# Side-chain preferences at an antibody interface with a HicB family antitoxin

The target was a HicB family antitoxin from a type II toxin-antitoxin system of Lachnospiraceae, and the sequence used may represent a single domain of it.

Target sequence: MEKGNCYIYPAILTYEPQQEISVVFPDLNCATSGVDEKDAINSARELLECVLCGLKADNEDIPKPTNISDIKLKSNEKAVLIDFKC

The site combined a helical face, running from Asp39 to Asp58, with strand and loop residues between Gln19 and Ser33. Along the helical face, acidic side chains such as Glu46 and Glu49 lay beside the nonpolar Leu47, Cys50, Val51 and Cys53. The binder was an antibody Fv.

Starting sequences: VH: EVQLLESGGGVVQPGGSLRLSCAASGFTFSYSAMNWVRQAPGRGLEWVSAIGGSGGSTYYADSVKGRFTISRDNSKNTLYLQMNSLRAEDTAVYYCAKGKITLVGGYIYIGFFYWGQGTLVTVSS VL: DIVMTQSPLSLPVTPGEPASISCRSSQSPLNELIKLNLDWYLQKPGQSPQLLIYLASNRASGVPDRFSGSGSGTDFTLKISRVEAEDVGVYYCMQSDFRSYTFGQGTRLEIK

Binder residues carry the prefix H: (heavy chain) or L: (light chain), target residues carry none, and numbering is sequential along each chain. Each design was compared with its parent, the best design up to that point. All structures were predicted, and all effects on binding were computed from them rather than measured.

## 1. H:Y31I and L:F98H

With H:Y31I and L:F98H, computed binding went up. In CDR-H1, H:Ile31 lay against Cys53, Lys56 and Ala57, as the tyrosine had. In CDR-L3, L:His98 kept the phenylalanine's contacts with Glu46 and Leu47, left Cys50 and hydrogen-bonded to the Ser43 backbone. H:Ile101 also gained a backbone hydrogen bond to Asp58. A ring capable of hydrogen bonding may have suited the partly polar surface, although neither change was tested alone. Both were carried forward.

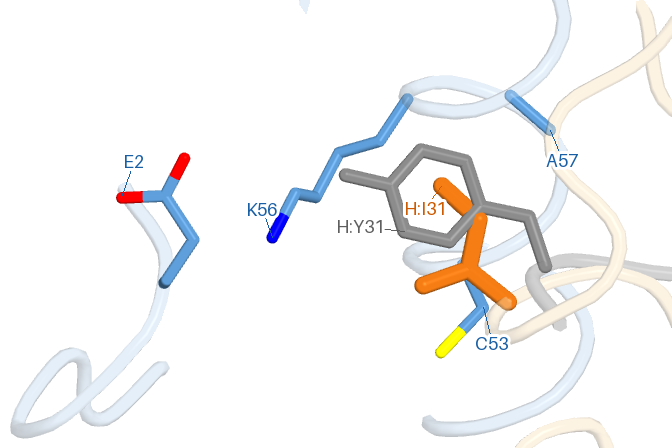
H:Y31I beside Cys53, Lys56 and Ala57, with the old side chain in gray, the new one in orange and target residues in blue. Dashes in these pictures mark polar contacts in a single prediction; only those that persist from model to model count as bonds in the text.

## 2. H:I101V

The single CDR-H3 change H:I101V ranked better. Valine lost the isoleucine's contact with Cys50 but retained Val51, Gly54, Leu55 and the backbone hydrogen bond to Asp58. No new contact explained the gain, though the smaller branched side chain may have fitted more easily against the helix. This design became the parent.

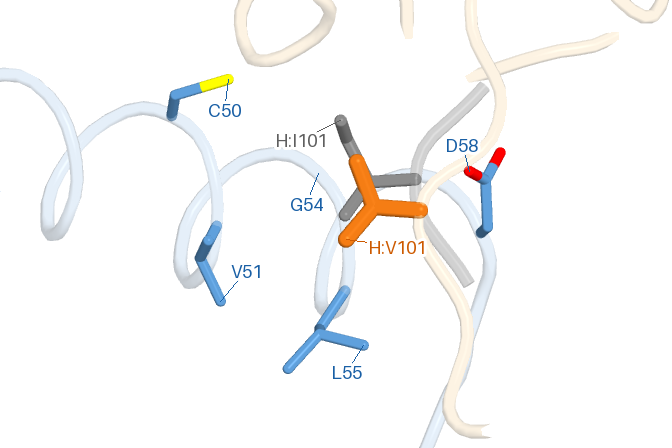
H:I101V with Cys50, Val51, Gly54, Leu55 and Asp58.

## 3. H:G106L, L:I34V and L:R99I

Combining H:G106L, L:I34V and L:R99I produced a large predicted loss. In the parent, the H:Gly106 backbone bonded to Asn29, L:Ile34 rested on Ala31 and Thr32, and L:Arg99 formed salt bridges with Asp39 and Glu46. The variant could not be placed reliably, so its contacts were unknown. Removing a positive charge from an acidic patch was one plausible cause, and crowding at the former glycine another.

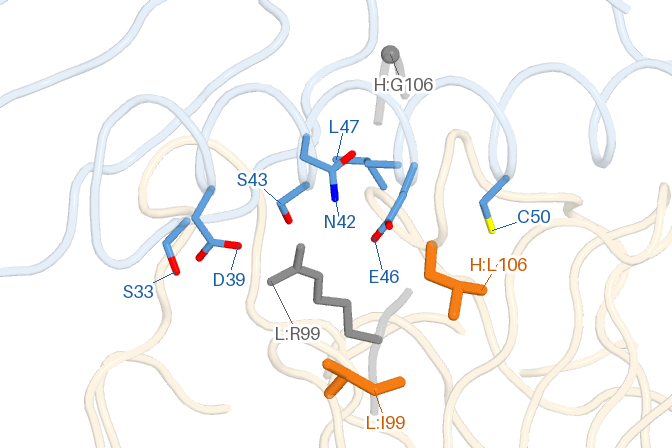
L:R99I and H:G106L superimposed on the parent's pose, with Asp39, Ser43 and Glu46 among the target residues drawn.

## 4. H:G53A, H:F113L and L:H98F

The design carrying H:G53A, H:F113L and the reversion L:H98F ranked worse. Neither heavy-chain position touched the target consistently, before or after. L:Phe98 regained Cys50 but gave up Thr32 and the hydrogen bonds to the Ser43 and Leu47 backbones, while H:Val101 lost its hold on Leu55 and Asp58. This was consistent with a preference for histidine, although indirect effects of the other changes remained possible.

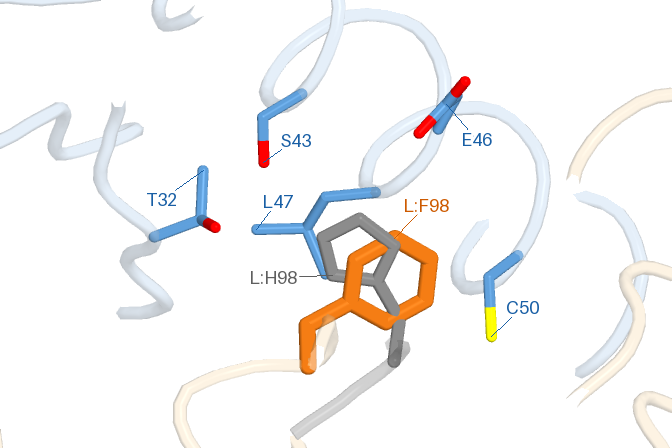
L:H98F with Thr32, Ser43, Glu46, Leu47 and Cys50.

## 5. H:I31W, H:G99K and H:K100H

Computed binding went down sharply with H:I31W, H:G99K and H:K100H. The tryptophan added Cys53 to the existing contacts with Lys56 and Ala57, H:Lys99 reached Cys50, and H:His100 hydrogen-bonded to Asp58. H:Val101, however, lost its backbone bond to Asp58. The added contacts may have come at the cost of crowding, or of placing a charge on nonpolar surface.

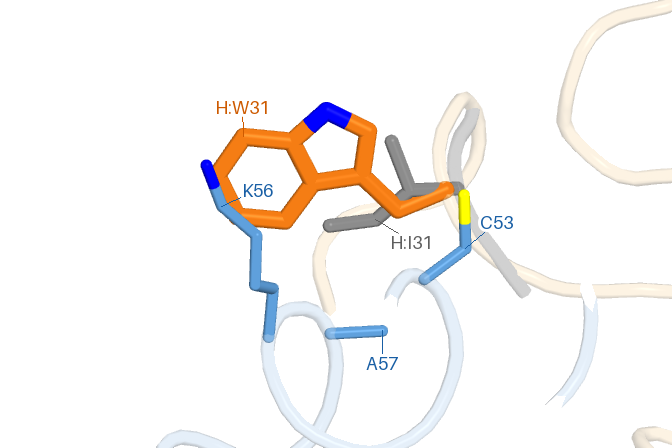
H:I31W next to Cys53, Lys56 and Ala57.

## 6. H:Y59L and H:T102A

The pair H:Y59L and H:T102A ranked far worse. In the parent, H:Tyr59 of CDR-H2 hydrogen-bonded to Glu46, and H:Thr102 of CDR-H3 to Glu60. Each change removed a hydroxyl group suited to a carboxylate partner, which may have contributed. The variant had no dependable predicted arrangement on the target, and the two effects could not be separated.

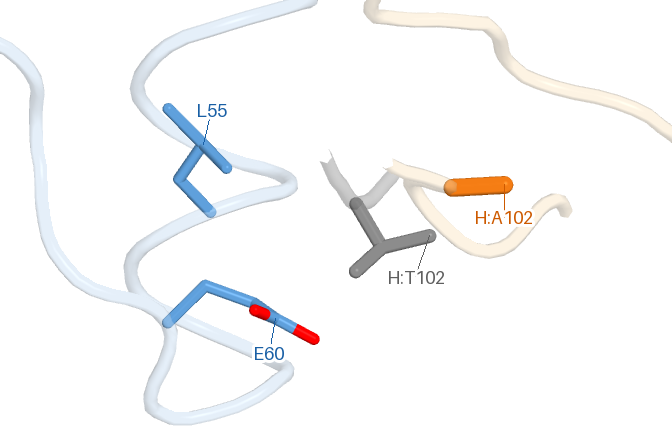
H:T102A with Leu55 and Glu60.

## 7. H:I31L and H:G52S

H:I31L together with H:G52S gave a predicted gain. Leucine covered Cys53 as well as Lys56 and Ala57, and the new CDR-H2 serine grazed Glu49. Elsewhere, H:Ser57 met Glu46, and hydrogen bonds formed from the H:Leu103 backbone to Glu60 and from L:His98 to Thr32, while bonds to Asp58 and Asp39 were lost. Leucine's shape may have suited the helix, but the rearrangement was too broad to assign a cause. Both changes were kept.

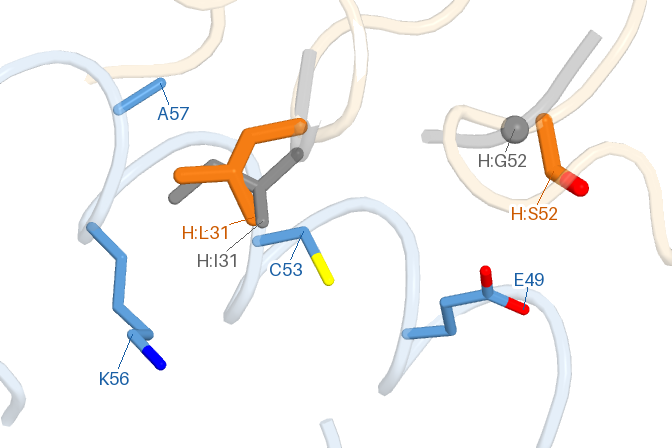
H:I31L and H:G52S with Glu49, Cys53, Lys56 and Ala57.

## 8. H:G53A, H:L103R and L:N31H

After H:G53A, H:L103R and L:N31H, computed binding went up. H:Ala53 now touched Cys53, and L:His31 in CDR-L1 added Val24 to the asparagine's contact with Ala31. H:Arg103 only brushed Asn29, giving up the leucine's contacts with Glu60 and Pro63. The H:Ser54 backbone bonded to Glu49, and L:Arg99 recovered its salt bridge with Asp39.

Modest additions to packing may have helped, but no single change could be credited, and the same alanine had made no steady contact in design 4. All three entered the parent.

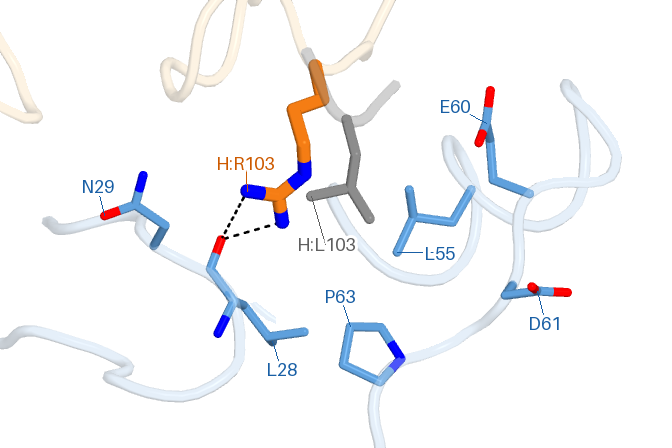
H:L103R with Asn29, Leu55, Glu60 and Pro63.

## 9. H:T102S

H:T102S left computed binding essentially unchanged. The threonine had by now only a marginal contact with Asp58, whereas serine hydrogen-bonded to Asp58 and Glu60. These bonds may merely have replaced bonds to water, yielding little net benefit. Threonine was retained.

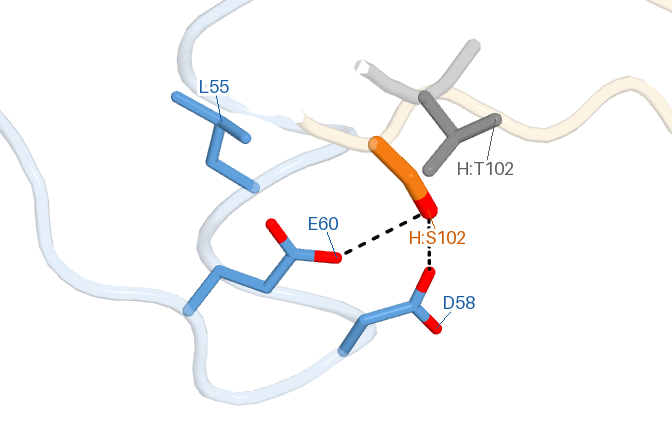
H:T102S near Leu55, Asp58 and Glu60.

## 10. L:L30V

The CDR-L1 change L:L30V ranked about level with the parent. The shorter valine kept Glu20 and Ser22 but no longer reached Gln19, suggesting that this loop contact contributed little. The change was not adopted.

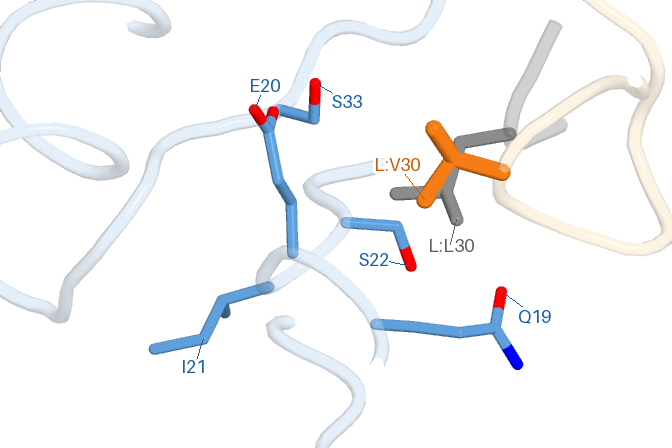
L:L30V with Gln19, Glu20, Ile21 and Ser22.

## 11. H:S57K

On its own, H:S57K caused a large predicted loss. The CDR-H2 lysine preserved the serine's contact with Glu46 and added a salt bridge to it, while L:Arg99 lost its hydrogen bond to Ser43. These contacts did not readily explain so large a drop. Glu46 was already engaged by H:Tyr59 and L:Arg99, so another long, positive side chain may have competed with them.

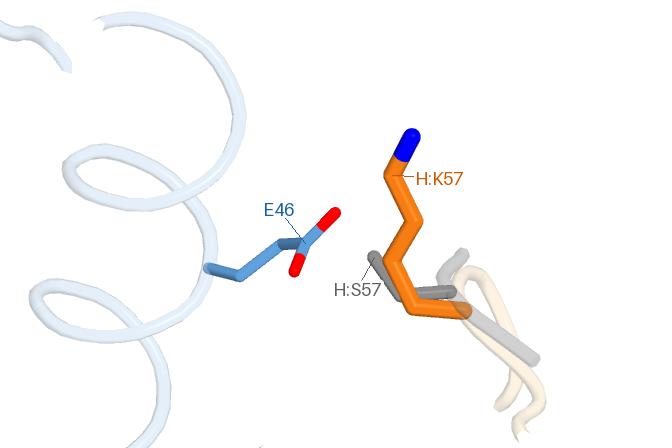
H:S57K beside Glu46.

## 12. H:A53Y and H:Y59W

With H:A53Y and H:Y59W in CDR-H2, the design ranked far worse. H:Tyr53 extended beyond Cys53 to Glu49 and Phe84, and H:Trp59 stayed against Glu46 without the former hydrogen bond. H:Ser54 also lost its hydrogen bonds to Glu49. The larger rings appeared to add packing at the expense of polar bonds to the glutamates.

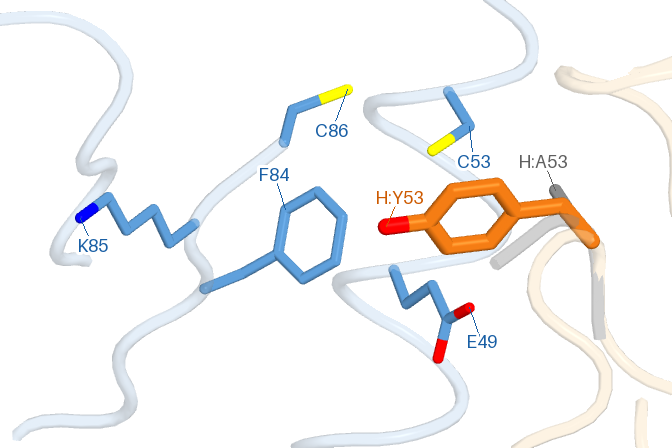
H:A53Y with Glu49, Cys53 and Phe84.

## 13. H:V101F and L:R99N

H:V101F and L:R99N sent computed binding steeply down. H:Val101 lay against Cys50 in this parent, whereas phenylalanine lay over Val51, Gly54 and Leu55. L:Asn99 made no lasting contact, forfeiting the arginine's salt bridges with Asp39 and Glu46 and its hydrogen bond to Ser43. The lost charge pairing, the extra bulk in CDR-H3, or both could have been responsible.

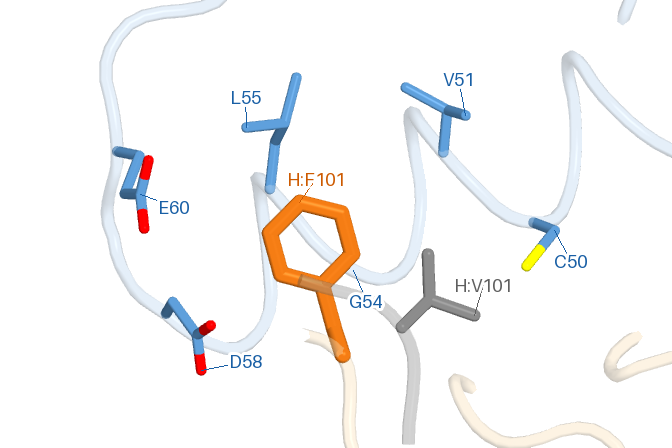
H:V101F among Cys50, Val51, Gly54 and Leu55.

## 14. H:L31F

The lone change H:L31F ranked worse. Phenylalanine contacted Cys53, Lys56 and Ala57 just as leucine had, so the local contacts offered no explanation. Farther away, H:Ile108 gained Leu28 and L:His98 lost a hydrogen bond to Ser43. Together with designs 1 and 5, the result suggested that this patch accommodated an aliphatic side chain better than an aromatic ring.

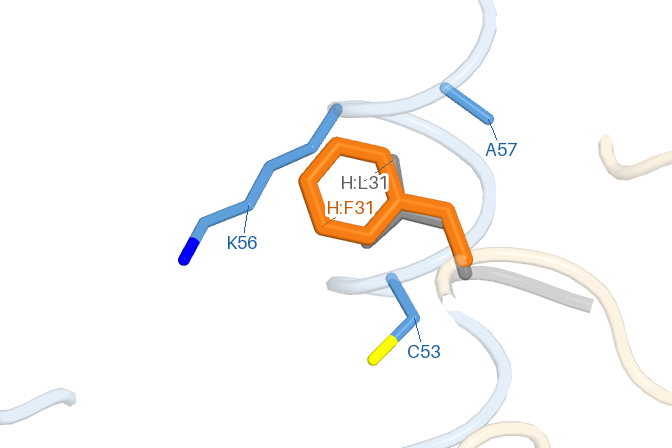
H:L31F against Cys53, Lys56 and Ala57.

## 15. L:H31M and L:H98L

Replacing two histidines, through L:H31M and L:H98L, brought a predicted loss. Methionine did not maintain the contacts with Val24 and Ala31, and nearby L:Leu30 and L:Leu33 also lost packing. L:Leu98 touched Glu46, Leu47 and Cys50 but, like phenylalanine before it, made no hydrogen bond to Ser43. A looser CDR-L1 and the missing polar anchor were both plausible causes.

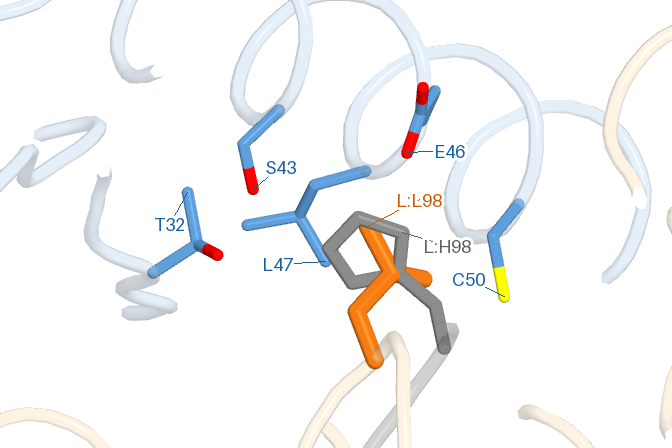
L:H98L with Ser43, Glu46, Leu47 and Cys50.

## 16. L:L30S and L:R99H

The combination of L:L30S and L:R99H ranked far worse. Serine kept only Gln19, leaving Glu20 and Ser22. Histidine preserved the hydrogen bond to Ser43 but not the salt bridges with Asp39 and Glu46. Being shorter and mostly uncharged, it was probably a poor substitute for arginine, although the reduced CDR-L1 packing may also have mattered.

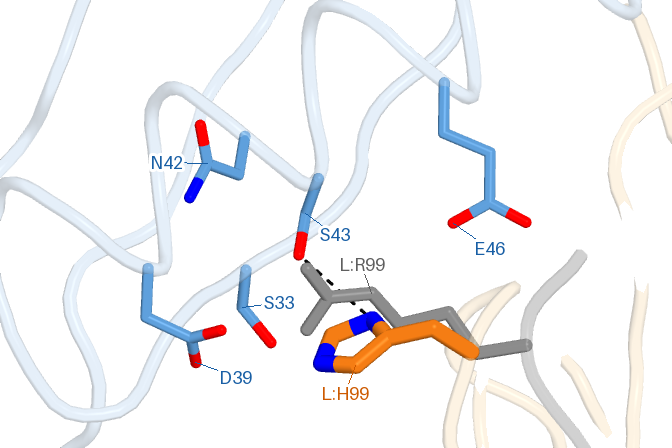
L:R99H with Asp39, Asn42, Ser43 and Glu46.

## 17. H:S52K and H:V101Q

H:S52K with H:V101Q led to a large predicted loss. Lysine settled against Glu49, which serine had scarcely reached, but formed no salt bridge. Glutamine exchanged the valine's Cys50 contact for packing and hydrogen bonds along the Val51 and Gly54 backbones, and L:Arg99 lost its bond to Ser43. The new contacts may not have repaid the cost of stripping water from these long polar side chains.

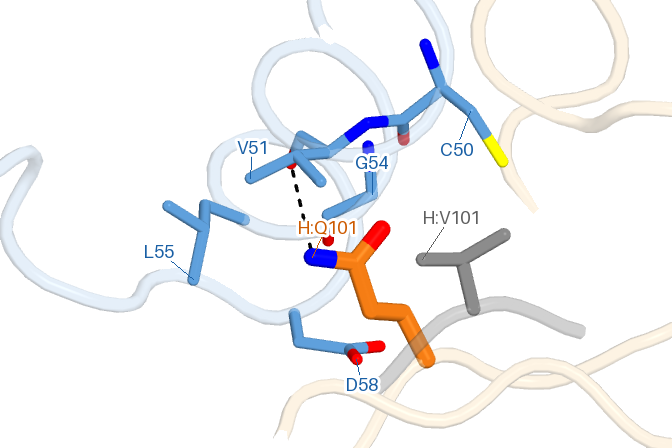
H:V101Q with Cys50, Val51, Gly54 and Leu55.

## 18. H:R103S, L:I34L and L:R99G

Under H:R103S, L:I34L and L:R99G, computed binding went far down. H:Ser103 gave up only a faint contact with Asn29, and L:Leu34 retained Ala31 and Thr32. L:Gly99, by contrast, lost the arginine's interactions with Asp39, Ser43 and Glu46, and neighboring L:His98 lost its bond to the Ser43 backbone. Removal of the arginine was the likeliest cause, though it was not isolated.

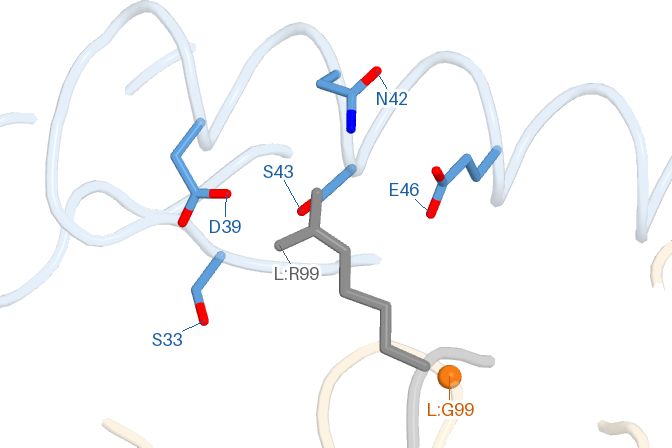
L:R99G with Ser33, Asp39, Ser43 and Glu46.

## The final design and the preferences of the site

Design 8 was the best overall, ranking far better than the starting antibody, and its interface was predicted with confidence. Relative to the start, it carried H:Y31L, H:G52S, H:G53A, H:I101V, H:L103R, L:N31H and L:F98H.

Final sequences: VH: EVQLLESGGGVVQPGGSLRLSCAASGFTFSLSAMNWVRQAPGRGLEWVSAISASGGSTYYADSVKGRFTISRDNSKNTLYLQMNSLRAEDTAVYYCAKGKVTRVGGYIYIGFFYWGQGTLVTVSS VL: DIVMTQSPLSLPVTPGEPASISCRSSQSPLHELIKLNLDWYLQKPGQSPQLLIYLASNRASGVPDRFSGSGSGTDFTLKISRVEAEDVGVYYCMQSDHRSYTFGQGTRLEIK

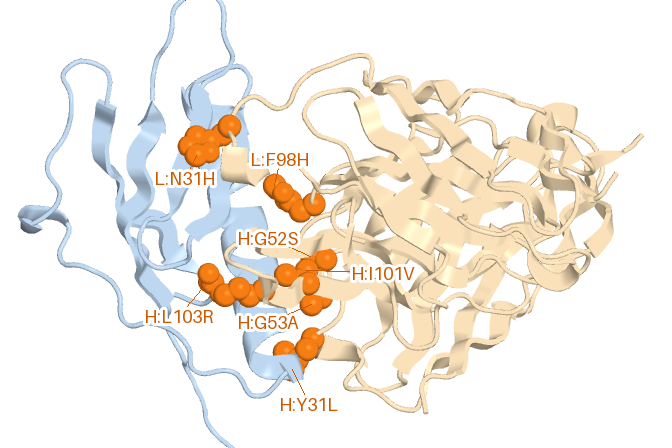
The whole final complex, with the target in pale blue, the binder in pale orange and side chains that differ from the start as orange spheres.

Along the acidic part of the helix, the predictions favored specific polar partners: L:Arg99 for Asp39 and Glu46, L:His98 for Ser43, and the hydroxyl-bearing H:Tyr59 and H:Ser54 for Glu46 and Glu49. Every design that replaced L:Arg99 or H:Tyr59 ranked far worse, and those that replaced L:His98 ranked worse, although other changes were always present.

On the nonpolar part, the predictions favored modest aliphatic side chains. Single changes supported leucine over phenylalanine at H:31 and valine over isoleucine at H:101, while H:Ala53 and H:Ile108 supplied further packing. H:Lys100 paired with Asp58, the H:Gly106 backbone bonded to Asn29, and L:His31, L:Leu33 and L:Ile34 covered the strands around Ala31. Conservative changes were tolerated at H:102 and L:30.

The predictions disfavored an aromatic ring at H:31 and lysine at H:57. Less certainly, because these changes came in combination, they also disfavored larger rings in CDR-H2, lysine at H:52 or H:99, and bulky or polar residues at H:101. Overall, they favored compact packing that preserved the polar network around Ser43, Glu46 and Glu49 over larger side chains that simply reached more of the target.